Editing a minibinder against the UPF0251 protein B4O97_04885

The surface that the binder came to cover on UPF0251 protein B4O97_04885, a bacterial protein, was built from helices, strands and the loops between them. It mixed aromatic and aliphatic side chains with charged ones. All structures and outcomes here were computed, and experiments might tell a different story.

Target sequence: MHNSEIPGSRKPGAPRKTRRYRPIGELRRFKPAGIPGSELKRQILHIDEFEAMRLCDLENLSQIEAAETMEVSRGTVQRLLLSGRAKVAGAILRGEMIILDEGEENDE

Starting binder sequence: SLEEAELWAGLFVVTLFRELPKEKGDMSPEEIKELVLRLAEIIFSHYAESDEEREEMMKVGRASVERVVKRYS

The starting design, a helical minibinder of 73 residues, could not be placed reliably on the target. It served as the initial incumbent, the best design so far, on which each step was built and against which it was judged.

Step 1 combined E4Q/R18K/H46R, and the modelled interaction got stronger. The binder now settled into a definite position. In its first helix, Gln4 lay against target Leu27, while Lys18 formed a salt bridge with target Asp57, though close to the like charge of target Arg85. In its second helix, Arg46 made a backbone-to-backbone hydrogen bond with target Ala33, a bond that needs no particular side chain. No single edit could be given the credit, and all three passed into the new incumbent.

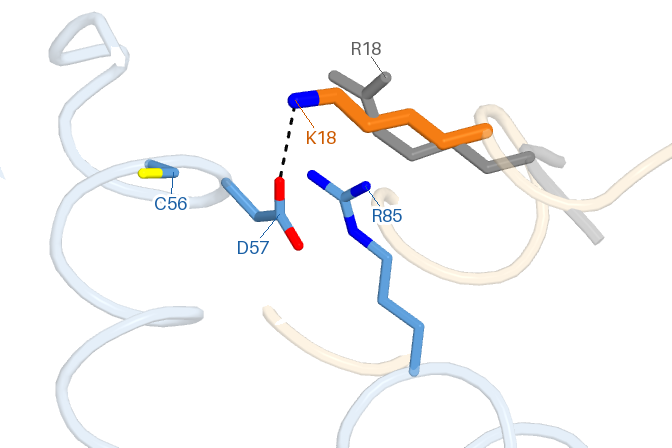
R18K beside target Cys56, Asp57 and Arg85, with the old side chain in gray, the new one in orange and target residues in blue. Each close-up shows one of several predicted models, with close polar atoms joined by dashes; the text goes by what most predictions agree on, which may be fewer bonds.

In step 2, Y47F weakened the modelled interaction. Tyr47, in the binder's second helix, had rested on target Phe30, Lys31, Pro32 and Ile92 and hydrogen-bonded to the backbone of target Glu96. Phenylalanine kept the packing but, lacking the hydroxyl, lost the bond. The binder's Phe12 also left target Phe30, Val88 and Ile98. The hydroxyl probably helped to fix the ring in place, and tyrosine stayed.

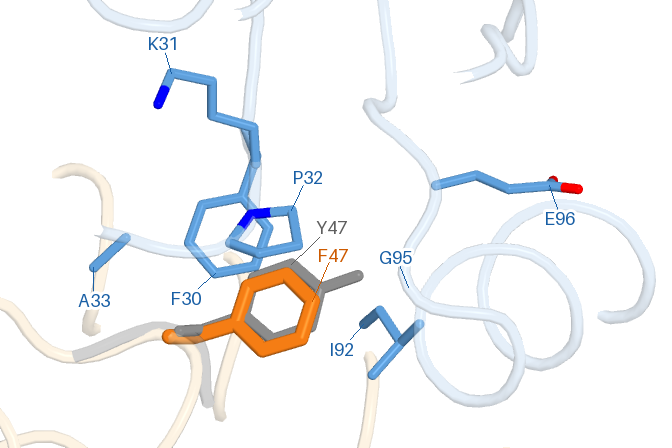
Y47F among target Phe30, Lys31, Pro32, Ile92 and Glu96.

Step 3 tried Y47L, and the modelled interaction again came out weaker than the incumbent's. Unlike phenylalanine, leucine left the binder without a dependable pose. It lacks both the hydroxyl and the flat ring, which suggested that a merely hydrophobic side chain was not enough here.

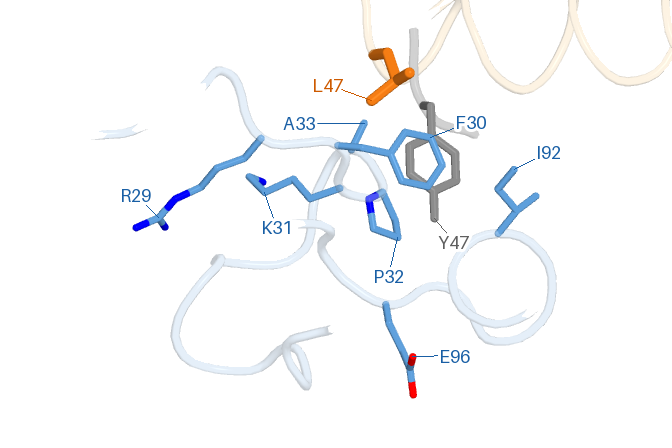
Y47L with target Phe30, Lys31, Pro32, Ile92 and Glu96.

V68F, in step 4, gave a weaker modelled interaction. Val68, in the binder's third helix, only grazed target Asn60, and phenylalanine did little more, brushing Asp57 as well. These polar neighbours offered little to an aromatic ring, but such faint contacts did not explain the loss. Valine was retained.

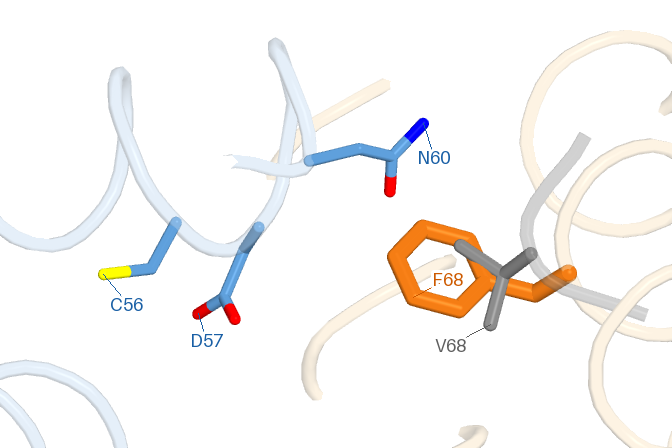
V68F near target Cys56, Asp57 and Asn60.

With W8M in step 5, the modelled interaction weakened. Trp8 had reached from the binder's first helix into a hydrophobic cluster of target Phe30, Leu45, Phe50, Ile98 and Leu100. With methionine, the binder's placement became uncertain. A slender, flexible chain probably could not fill the space occupied by the broad, rigid indole, so the incumbent kept its tryptophan.

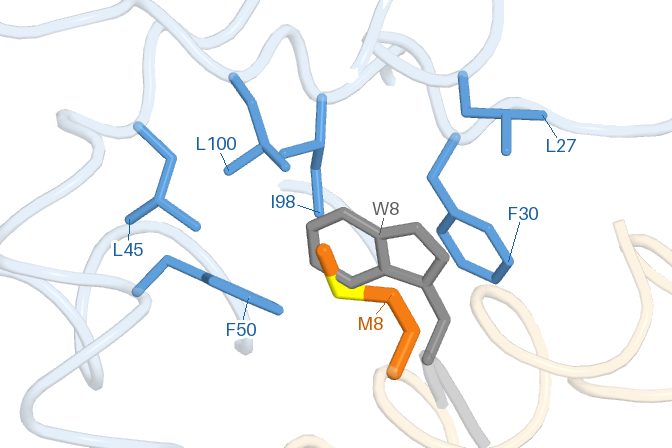
W8M surrounded by target Phe30, Leu45, Phe50, Ile98 and Leu100.

Step 6 introduced G10L and made the modelled interaction much weaker. Gly10, also in the binder's first helix, had only just reached target Leu58, and the leucine variant had no reliable pose. Although leucine generally suits a helix better than glycine does, its bulk may have kept this helix from approaching the target closely. The edit was discarded.

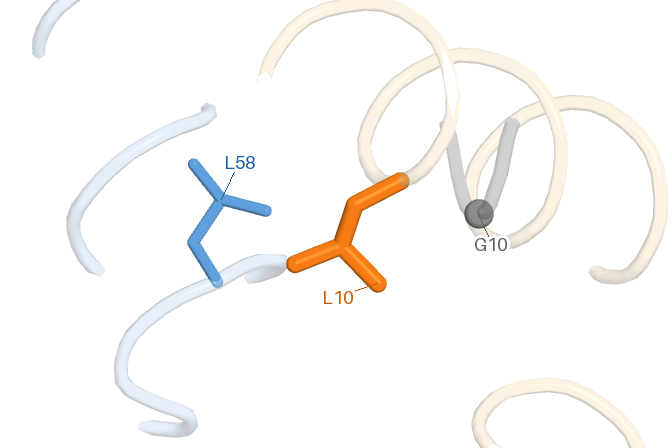
G10L next to target Leu58.

Step 7 made Q4E/R46Q/A48K together, and a weaker modelled interaction followed. In the incumbent, Gln4 lay on target Leu27, Arg46 bonded through its backbone to target Ala33, and the loop residue Ala48 lightly touched that same alanine. The variant could not be positioned with confidence. Each edit changed a charge, and one restored the starting glutamate, but their effects could not be separated. None was kept.

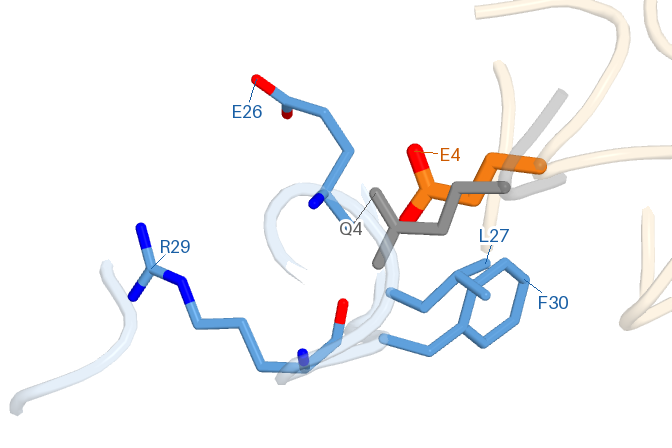
Q4E with target Glu26, Leu27, Arg29 and Phe30.

The modelled interaction became far weaker with L11V in step 8. Leu11, one helical turn beyond the binder's Trp8, had nestled against target Phe50, Met53 and Leu58. With valine, no clear binding position emerged. Valine is hydrophobic too, but it is shorter and branches next to the backbone, so it probably failed to reach into this patch.

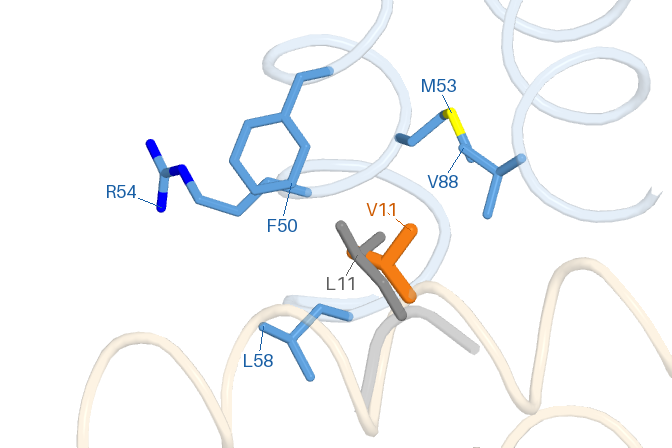
L11V facing target Phe50, Met53 and Leu58.

Step 9, L11S, likewise weakened the modelled interaction greatly, and the pose was again uncertain. Serine is smaller still, and offers a hydroxyl where the target presents nonpolar side chains. Both results pointed to a need for leucine's reach and hydrophobic surface, and the incumbent was unchanged.

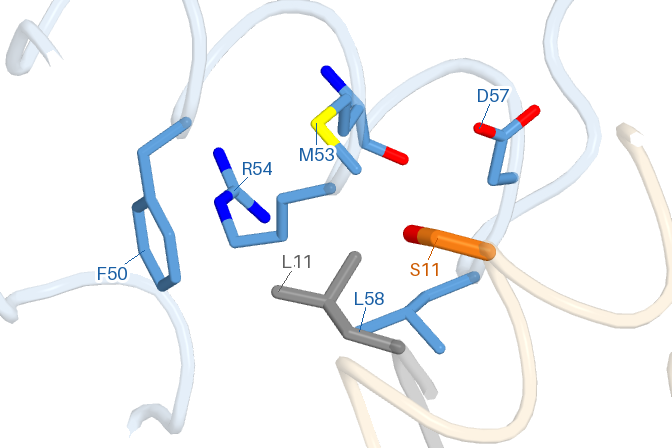
L11S, laid onto the earlier design's pose, with target Phe50, Met53 and Leu58.

Step 10 brought T15S, and the modelled interaction grew much stronger. Thr15, in the binder's first helix, had pressed on target Arg85, Val88 and Ala89. Serine, one methyl group smaller, kept Arg85 and Val88 but let go of Ala89. The binder's Phe12 moved from target Phe30, Val88 and Ile98 to Ala89 and Leu93, and its Leu16 also gained contact with Leu93. Removing the methyl seemed to let these larger hydrophobic neighbours settle better against the target's helix. This variant became the incumbent.

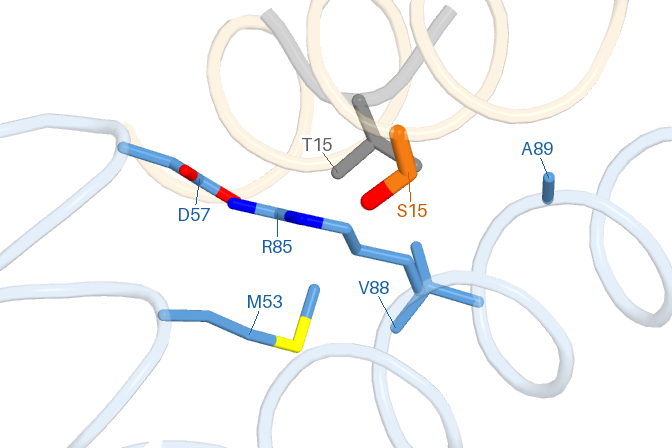
T15S beside target Arg85, Val88 and Ala89.

K24Y, in step 11, left the modelled interaction essentially unchanged. Neither lysine nor tyrosine at this position in the binder's first helix kept a persistent contact with the target, which probably explained why exchanging a charge for a ring mattered so little. Lysine remained.

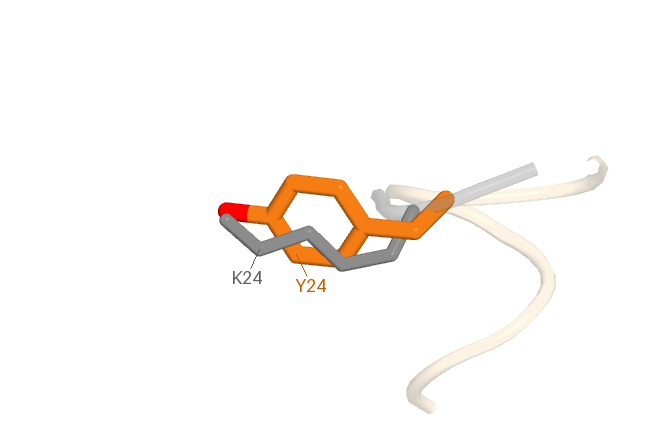
K24Y, with no target residue close enough to be drawn.

In step 12, Y47K produced a far weaker modelled interaction. By then the binder's Tyr47 lay against target Gly95 as well as Phe30, Lys31, Pro32 and Ile92, and it still bonded to the backbone of Glu96. The lysine variant had no trustworthy pose. Lysine can donate hydrogen bonds, but it has no ring and would bring a charge into a largely nonpolar site. Together with the phenylalanine and leucine results, this suggested that both ring and hydroxyl mattered, and the edit was dropped.

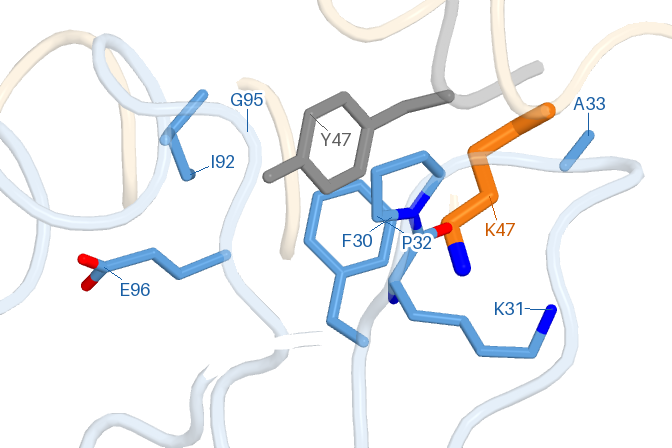
Y47K, laid onto the earlier design's pose, among target Phe30, Lys31, Pro32, Ile92, Gly95 and Glu96.

Step 13 tested L11K, and the modelled interaction weakened sharply. The binder's Leu11 had still been seated on target Phe50, Met53 and Leu58, and with lysine the pose became unreliable. Lysine has the length that valine and serine lacked, but burying its charged tip is costly. The site appeared to require hydrophobic character as well as reach, so leucine stayed.

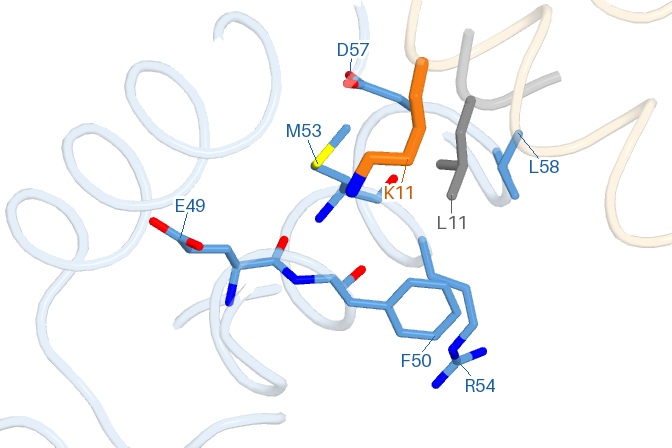
L11K, laid onto the earlier design's pose, with target Phe50, Met53 and Leu58.

Step 14 joined L7F/K18L/E49I, and the modelled interaction got weaker. In the binder's first helix, Leu7 had touched target Phe50, and phenylalanine spread further, onto Leu27, Arg54 and Leu58. Lys18 no longer made its earlier salt bridge but lay against target Arg85; leucine kept that contact and removed the pairing of like charges. In the binder's loop, isoleucine lost the faint contact of Glu49 with target Ala33. Elsewhere, the binder's Arg67 lost a hydrogen bond to the backbone of target Asp57. Wider packing and less repulsion thus did not guarantee a gain. The loss could not be assigned to any one edit, and all were set aside.

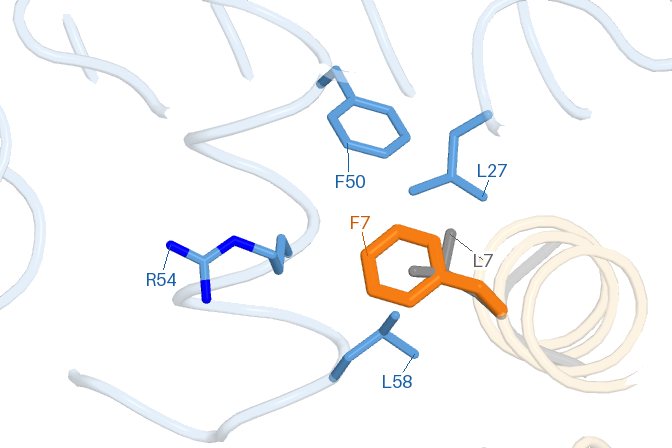
L7F with target Leu27, Phe50, Arg54 and Leu58.

I43A, in step 15, strengthened the modelled interaction. Ile43, in the binder's second helix, had packed against target Ile92, which alanine scarcely reached. Its neighbours, however, gained contacts: Leu39 met target Leu93, Arg46 hydrogen-bonded to the backbone of Leu93, and Tyr47 added a bond to the backbone of target Ala91. The binder's Ser15 lost contact with target Val88. The smaller side chain probably allowed the second helix to draw closer, and the edit was carried into a new incumbent.

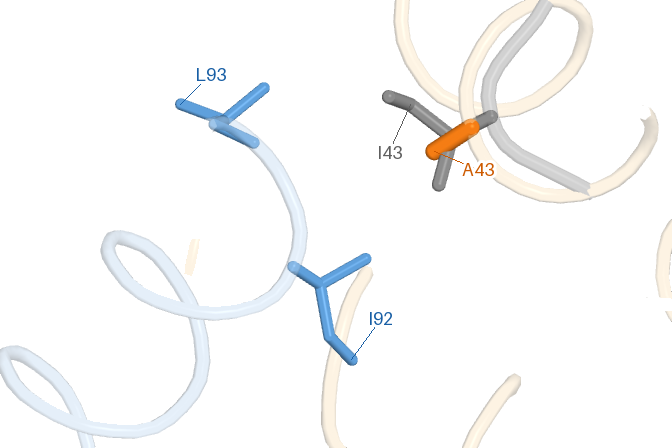
I43A beside target Ile92 and Leu93.

Step 16 made E49L, and the modelled interaction stayed about the same. Glutamate and leucine alike merely skimmed target Ala33 from the binder's loop, so neither charge nor hydrophobicity seemed to count for much there. The incumbent stood.

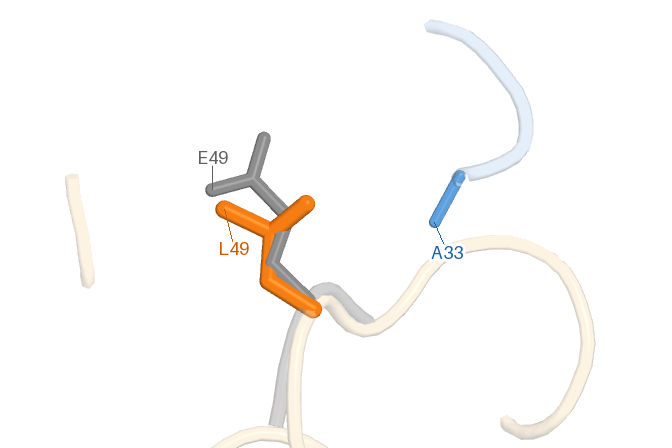
E49L near target Ala33.

The best design overall was that of step 15, carrying E4Q/T15S/R18K/I43A/H46R. Its modelled interaction was much stronger than that of the start, and its interface was predicted with confidence.

Final binder sequence: SLEQAELWAGLFVVSLFKELPKEKGDMSPEEIKELVLRLAEIAFSRYAESDEEREEMMKVGRASVERVVKRYS

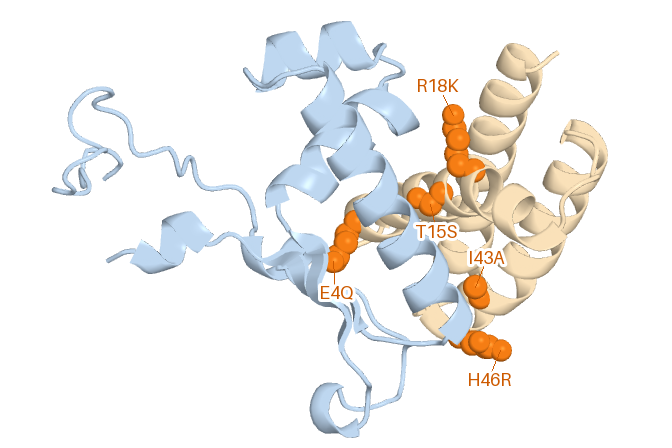
The whole final complex, with the target in pale blue, the binder in pale orange and the side chains that differ from the start as orange spheres.

For this target, the predictions favored an interface carried by the binder's Trp8, Leu11 and Tyr47. Position 8 called for a large aromatic in the cluster around target Phe30, Phe50 and Ile98, and position 11 for a hydrophobic side chain long enough to meet target Phe50, Met53 and Leu58. Position 47 did best with a ring against target Phe30 to Pro32 and a hydroxyl able to bond to the backbone of target Ala91 and Glu96.

Around these anchors, the predictions favored small residues: glycine at 10, serine at 15 and alanine at 43. The latter two apparently let the binder's Phe12, Leu16 and Leu39 gather around target Leu93. Gln4, Lys18 and Arg46 were supported only as a group, while the single edits at 24 and 49 made little difference. The changes to avoid were shrinking the anchors, putting a charge at 11 or 47, removing the hydroxyl of Tyr47, and adding bulk at 10 or 68.